# Designing a minibinder against Immunity protein 30 domain-containing protein

Target sequence: MLTKDDMLVALHDAITEDQEFELADEIVDAMEASPQPFDLVAPILELIANHPEVDFGSPGELVHFVEKFYHQGYEDLLLESVLKSPTVHNIWMLHRCYNDNDPNLVRQIQTLVGELKKDKTLDSQVRSMIEDLTW

Starting binder: QNIFKKLHEYGIFLQKDKNGNLFIDFDDAIKLKKILKKNPDLVSKEEVQLLKQALKLRRKDDKHPTEKRRKKDESKMKEIIEFFEEHLEK

A model of the two together, with the target as the first chain:
């Protein structure tokens, strides 16, 4: 059985030299079989936020994994991650939650997006992503 | 039960573009294909037509993928469209 640390090392090692993400199926299986799989959500969100140049997929295995915890704490951690370190990928993840149309979550997302739009230091690709989506 | 809620229960998060058009991300479409093999009645023929159209729409969020990634997405799209067409023939 892989430890949490072993799984996190494997996630970092899945980033390729050409800035893609290639994760072995047995690592995904180990993450899902972990005794406390929710404990991987925050580190995964951090990995995504710290690597804005990496193509994690469309939307990728990491996104599918963390979305299993939707309405179980994932969306709160995502809001925090986007606030601290907005990237094209985590804006995409945020919009995926937005489309569920949960009124309270929609309100929180719209507030966050409004704050990002006002931030003159916001990365131009992130701004473009926000403007290309419906909020 | 609407298609967004129905698929969301299986971990499929459908998307809308800025014009309100439905689309589905490629990895969600791959996952949906696997789900439909096990649960062929989960979606109606009308819903499959809607999903096929959604998959064919160009996605504005093409965030400058590598040529390798672009070819992967095109291959995924072709595979999934073929699957949807076979599903409709039933």
């Amino acid at each position: 059985m892989l430890t949490k640390d072993d799984m996190l090392v494997a996630l970092h090692d899945a980033i390729t030299e050409d800035q893609e993400f290639e994760l072995a199926d047995e690592i995904v299986d180990a993450m899902e079989a972990s005794p406390q799989p929710f404990d991987l959500v925050a580190p995964i969100l951090e990995l995504i936020a710290n690597h804005p140049e990496v193509d994690f997929g469309s939307p990728g295995e990491l996104v599918h994994f963390v979305e299993k915890f939707y309405h179980q704490g994932y969306e709160d951690l995502l809001l925090e991650s986007v606030l601290k370190s907005p990237t094209v990928h985590n804006i995409w993840m945020l919009h995926r939650c937005y489309n569920d149309n949960d009124p309270n979550l929609v309100r929180q997302i719209q507030t966050l997006v409004g704050e990002l739009k006002k931030d003159k230091t916001l990365d131009s690709q992130v701004r473009s992503m926000i403007e290309d989506l419906t909020w | 039960q609407n298609i967004f809620k129905k698929l969301h229960e299986y971990g499929i998060f459908l998307q809308k573009d800025k014009n309100g058009n439905l689309f589905i991300d490629f990895d969600d479409a791959i996952k949906l294909k696997k789900i439909l093999k096990k649960n062929p009645d989960l979606v109606s023929k009308e819903e499959v037509q809607l999903l096929k159209q959604a998959l064919k729409l160009r996605r504005k969020d093409d965030k400058h993928p590598t040529e390798k990634r672009r070819k992967k997405d095109e291959s995924k799209m072709k595979e999934i469209i073929e699957f949807f067409e076979e599903h409709l023939e039933k």

All structures and binding outcomes described here were computed, and none was measured.

## Round 1: D to Q at position 17, K to I at position 31

The binder's D17, on strand 1, made a backbone hydrogen bond with target T134, and K31, on helix 2, rested against target H64. Predicted binding was unchanged, so the starting design remained the current lead. Q17 only grazed T134, while I31 still met H64, suggesting that this contact needed no charge.

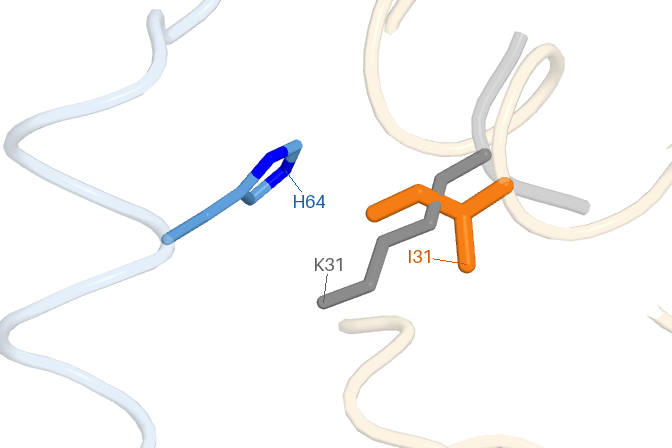
K to I at position 31 beside target H64, with the old side chain gray, the new one orange and target residues blue. The close-ups each come from a single predicted structure, whose polar contacts are dashed; the text counts only contacts that most of the models share.

## Round 2: Q to N at position 15, D to A at position 25

Q15, on strand 1, hydrogen-bonded to target H95 and N99 and lay against R96. The loop residue D25 hydrogen-bonded to target W92 and formed a salt bridge with R96.

The pair outperformed in silico and became the current lead. The shorter N15 hydrogen-bonded to W92 and R96, A25 packed against W92, and the binder's L14 gained a backbone hydrogen bond to N99. Smaller side chains may have seated better around W92, outweighing lost salt bridges, though neither swap was tested alone.

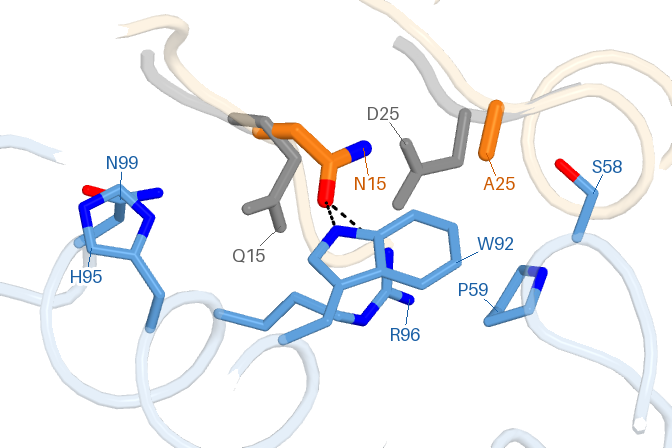
Q to N at position 15 and D to A at position 25, with target W92, H95, R96 and N99.

## Round 3: K to M at position 18, A to V at position 25

The loop residue K18 made backbone hydrogen bonds with target D132 and T134, and A25 sat against target W92. Predicted binding was reduced. M18 kept only the T134 bond. V25 reached target S58, but the binder's F26 lost its backbone pairing with that residue, perhaps displaced by the branched side chain.

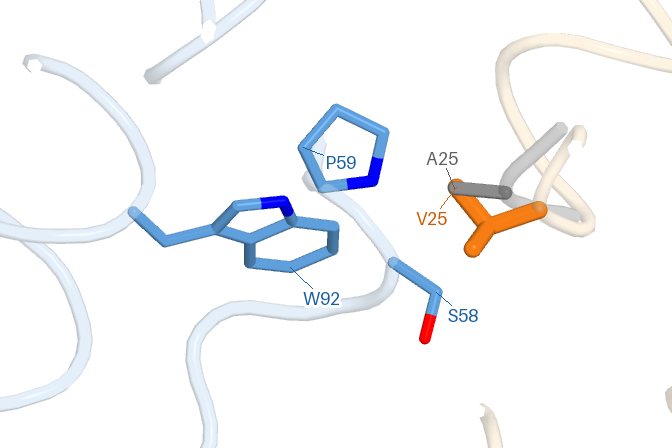
A to V at position 25, with target S58, P59 and W92.

## Round 4: D to T at position 28, R to M at position 59

D28, on helix 2, touched target P59, hydrogen-bonded to H64 and formed a salt bridge with R96. The binder's loop residue R59 grazed target M129. These swaps were predicted to be severely damaging. T28 hydrogen-bonded to H64 and R96, and M59 made no lasting contact. Losing the charge opposite R96 was the likelier cause.

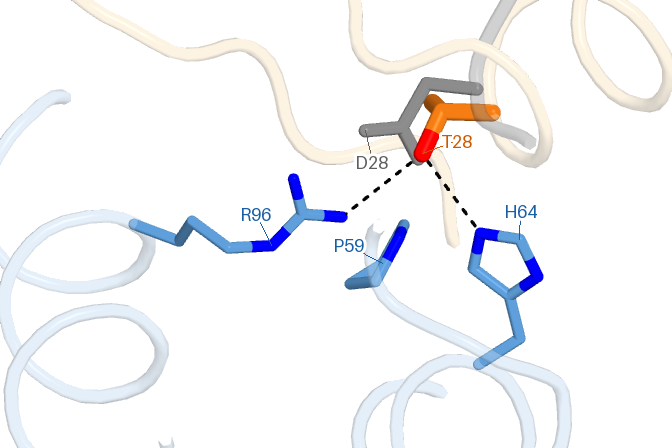
D to T at position 28, with target P59, H64 and R96.

## Round 5: K to G at position 16, R to D at position 59

K16, on strand 1, leaned on target N99, while R59 lay at the fringe near target M129. The variant underperformed in silico. G16 only brushed the target and D59 had no stable partner. Glycine may have cost packing and loosened the strand.

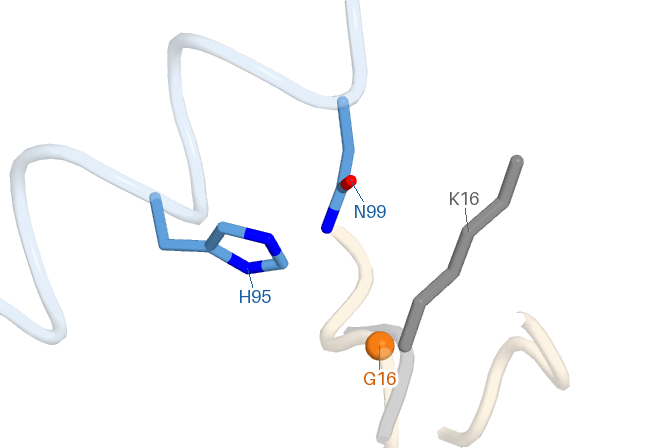
K to G at position 16, with target H95 and N99.

## Round 6: A to Y at position 25, K to F at position 63

A25 touched target W92, and the loop residue K63 skimmed target D55. Predicted binding was greatly reduced. Yet Y25 packed against S58 and W92 and hydrogen-bonded to W92, while F63 met target V88 and W92. These added contacts did not explain the loss, although crowding around W92 was plausible.

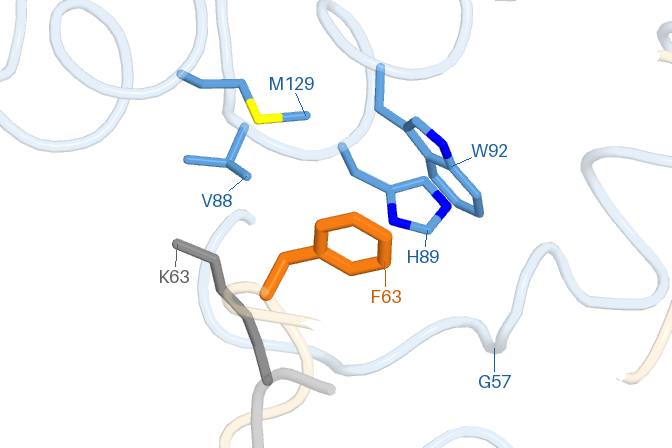
K to F at position 63, with target V88, H89 and W92.

## Round 7: K to R at position 5, K to L at position 31

K5, on helix 1, formed a salt bridge with target D100 and hydrogen-bonded to its backbone. K31 lay against target H64. Both swaps were predicted to be tolerated, and the current lead stood. R5 kept both bonds and L31 kept the packing, so each apparently did its predecessor's job.

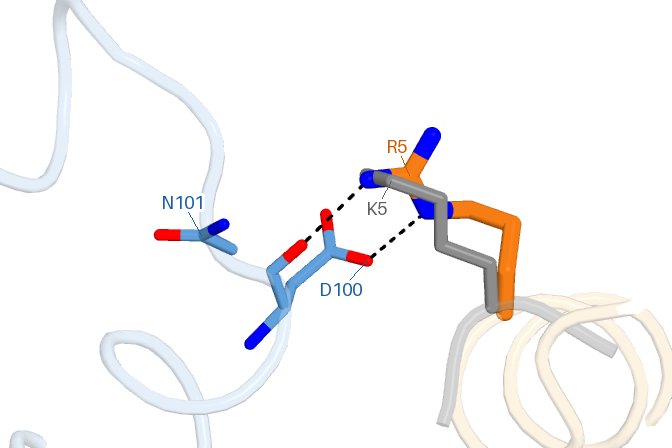
K to R at position 5, with target D100 and N101.

## Round 8: D to N at position 27, D to N at position 28

D27, on helix 2, packed against target S58 and P59 and hydrogen-bonded to the backbone of S58 and G60. D28 engaged target H64 and R96. The variant badly underperformed in silico, and no reliable bound structure emerged. Since asparagine nearly matches aspartate in shape, the carboxylates themselves probably mattered at one or both positions.

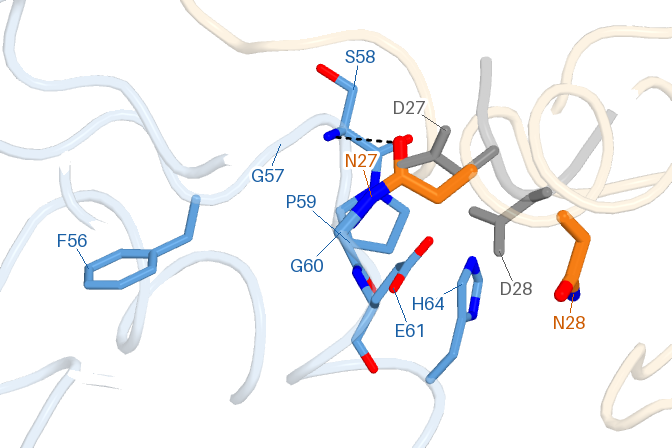
D to N at positions 27 and 28, with target S58, P59, G60 and H64.

## Round 9: F to L at position 26, K to N at position 63

F26, on helix 2, bonded to target S58 through its backbone, and K63 grazed target D55. Predicted binding was unchanged, so neither swap was kept. L26 preserved the backbone bonds and N63 had no lasting contact, suggesting that neither original side chain contributed much.

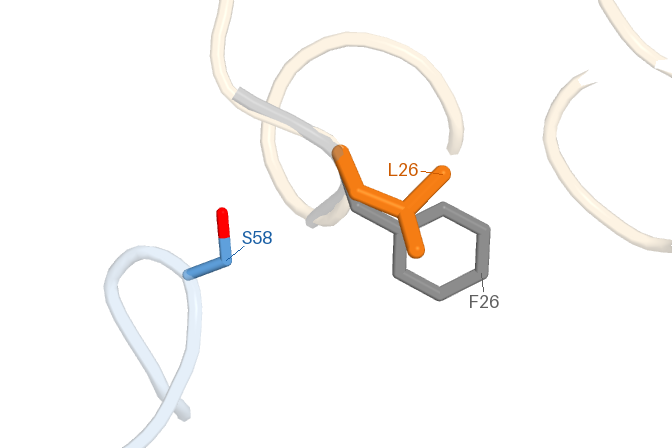
F to L at position 26, with target S58.

## Round 10: D to E at position 28, R to N at position 69

D28 bridged target H64 and R96, while R69, on helix 4, formed a salt bridge with target D55. The swaps were predicted to diminish binding sharply. E28 kept its partners but came close to the like-charged target E67. N69 lost D55, and the binder's F13 lost its backbone bond to R96. Repulsion, the missing salt bridge or both could have been responsible.

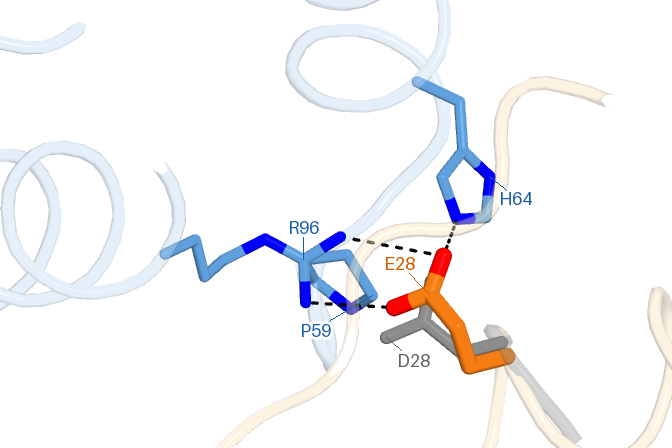
D to E at position 28, with target P59, H64 and R96.

## Round 11: F to L at position 4, D to A at position 28

F4, on helix 1, rested on target N99, and D28 held target H64 and R96. This combination was predicted to be highly damaging, and the binder could not be placed with confidence. Alanine can form neither of aspartate's side-chain bonds, making position 28 the stronger suspect.

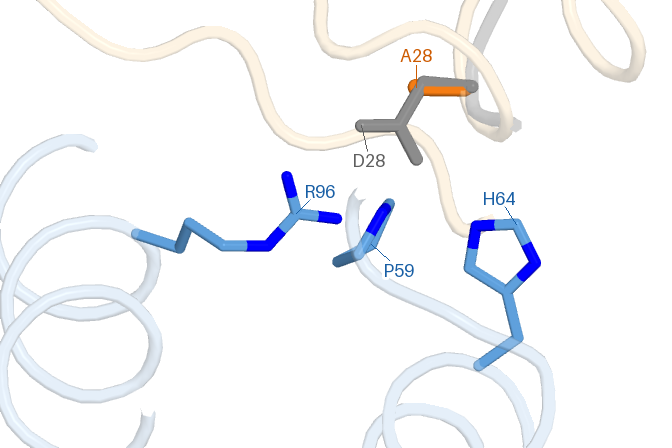
D to A at position 28, overlaid on the earlier pose, with target P59, H64 and R96.

## Round 12: F to Y at position 13, K to P at position 31

The loop residue F13 nestled among target E67, Y70, R96 and C97, with a backbone hydrogen bond to R96. K31 touched target H64. The pair underperformed in silico. Y13 lost C97 and the backbone bond, while P31 scarcely reached H64. The hydroxyl may have fitted poorly, or proline may have distorted helix 2.

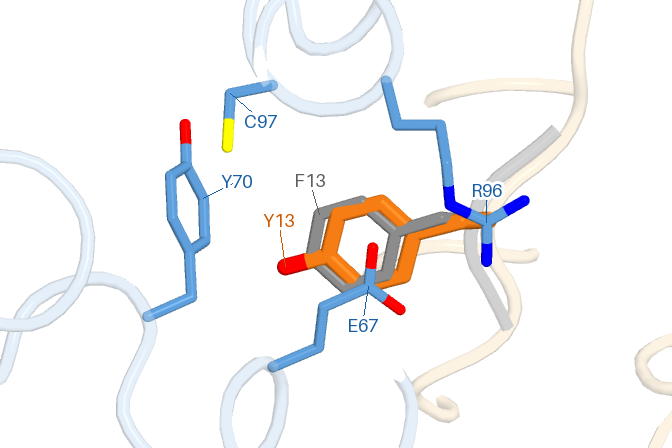
F to Y at position 13, with target E67, Y70, R96 and C97.

## Round 13: F to L at position 26, D to N at position 28

F26 paired with the backbone of target S58, and D28 bonded to target H64 and R96. Predicted binding fell steeply, leaving no trustworthy pose. Because L26 had been tolerated in round 9, the result pointed to the charge lost at position 28.

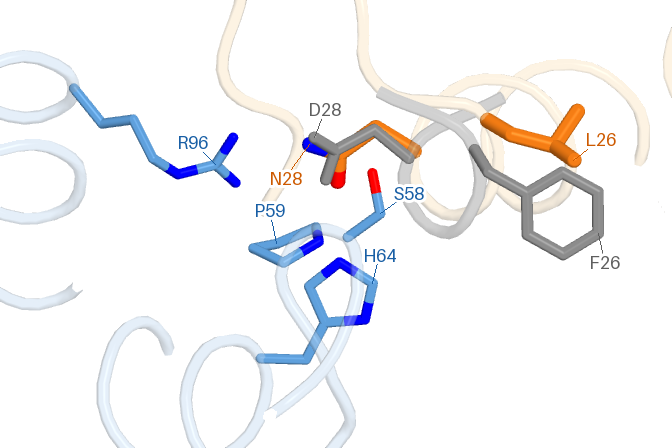
F to L at position 26 and D to N at position 28, overlaid on the earlier pose, with target S58, P59, H64 and R96.

## Round 14: F to I at position 13, D to I at position 27

F13 sat between target Y70 and R96, and D27 gripped the target loop from S58 to G60. The swaps were predicted to be severely damaging, and the binding mode became uncertain. Isoleucine offers neither a flat ring nor a hydrogen-bonding side chain, so either site could have suffered.

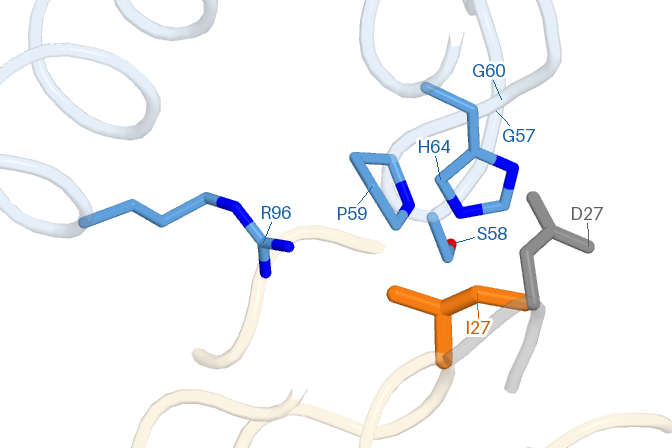
D to I at position 27, with target S58, P59 and G60.

## Round 15: L to K at position 14, D to E at position 17

The loop residue L14 made a backbone hydrogen bond with target N99, and D17 brushed target D132 and T134. Predicted binding was much reduced. The binder shifted: K14 merely grazed target D100, E17 lost contact, and the binder's K5 and H8 lost their bonds to D100. Replacing a hydrophobic residue with a charged one may have unsettled this region.

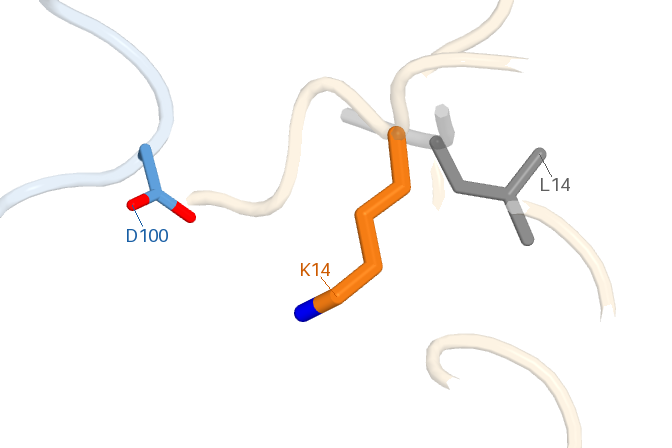
L to K at position 14, with the old binder overlaid on the new pose, near target D100.

## Round 16: K to R at position 5, A to I at position 25

K5 bonded to target D100, and A25 lay against target W92. This variant fell far behind in silico. R5 kept its salt bridge but lost the bond to the D100 backbone. I25 pressed on target S58, P59 and W92, and F26 lost its backbone pairing with S58, as it had with valine. With R5 tolerated earlier, bulk at position 25 was the probable cause.

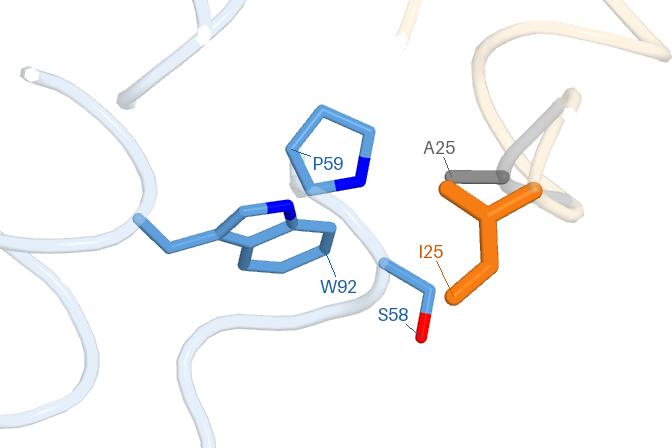
A to I at position 25, with target S58, P59 and W92.

## Round 17: N to R at position 15, F to W at position 26

N15 hydrogen-bonded to target W92 and R96, and F26 bonded to target S58 through its backbone. The swaps were predicted to diminish binding drastically, with no dependable pose. Arginine could have been repelled by R96, and either larger side chain might have crowded the interface.

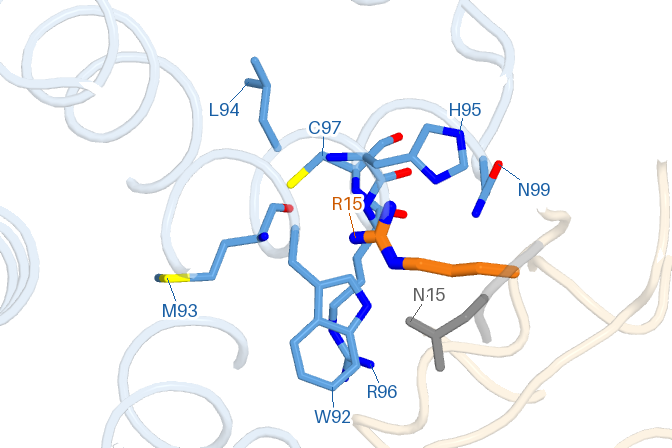
N to R at position 15, overlaid on the earlier pose, with target W92, H95, R96 and N99.

## Round 18: H to I at position 8, F to L at position 26

H8, on helix 1, touched and hydrogen-bonded to target D100, while F26 paired with the backbone of target S58. The swaps were predicted to boost binding, and this design became the current lead.

I8 gave up the hydrogen bond but packed against both D100 and Y70, restoring a Y70 contact lost in round 2. L26 kept the backbone pairing. Since L26 had appeared neutral in round 9, hydrophobic packing on the Y70 ring was the likelier benefit, though I8 was never tested alone.

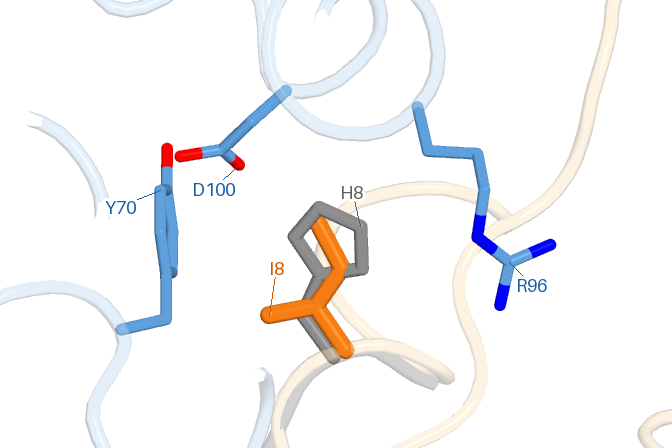
H to I at position 8, with target Y70, R96 and D100.

## The final design

The round 18 design was the best overall, carrying I8, N15, A25 and L26. It outperformed the starting binder in silico, and its interface was modelled with confidence.

Final sequence: QNIFKKLIEYGIFLNKDKNGNLFIALDDAIKLKKILKKNPDLVSKEEVQLLKQALKLRRKDDKHPTEKRRKKDESKMKEIIEFFEEHLEK

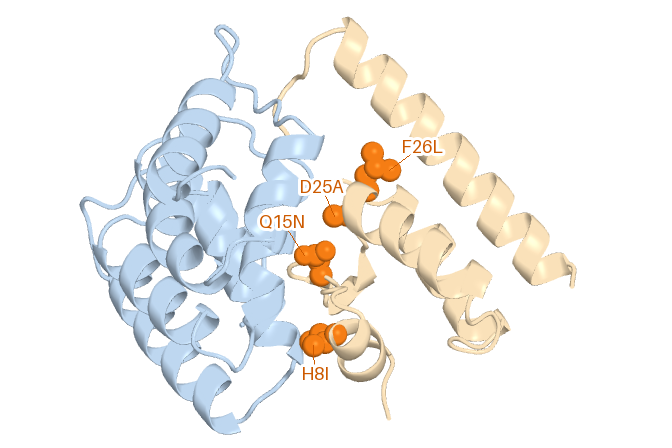
The final complex, with the target pale blue, the binder pale orange and the changed side chains as orange spheres.

## What this target wants

The predictions favored aspartate at binder position 28, facing target H64 and R96. Every variant that replaced it fared far worse, even with glutamate, so both charge and length seemed to count. They also favored keeping D27 and the backbone of position 26 against the target's S58 to G60 loop.

Near target W92, the preference was for compact binder residues: asparagine at 15 and alanine at 25. Around target Y70, it was for hydrophobic ones: isoleucine at 8 and phenylalanine at 13. A positive residue at position 5 suited target D100, and the backbones of binder L14 and K18 added bonds to target N99, D132 and T134. Position 31 accepted lysine, isoleucine or leucine.

The predictions argued against bulk at binder position 25, a charge at 14, arginine at 15, glycine at 16 and proline at 31. Because swaps came in pairs, these warnings remain inferences, best supported at positions 25 and 28, where different variants agreed.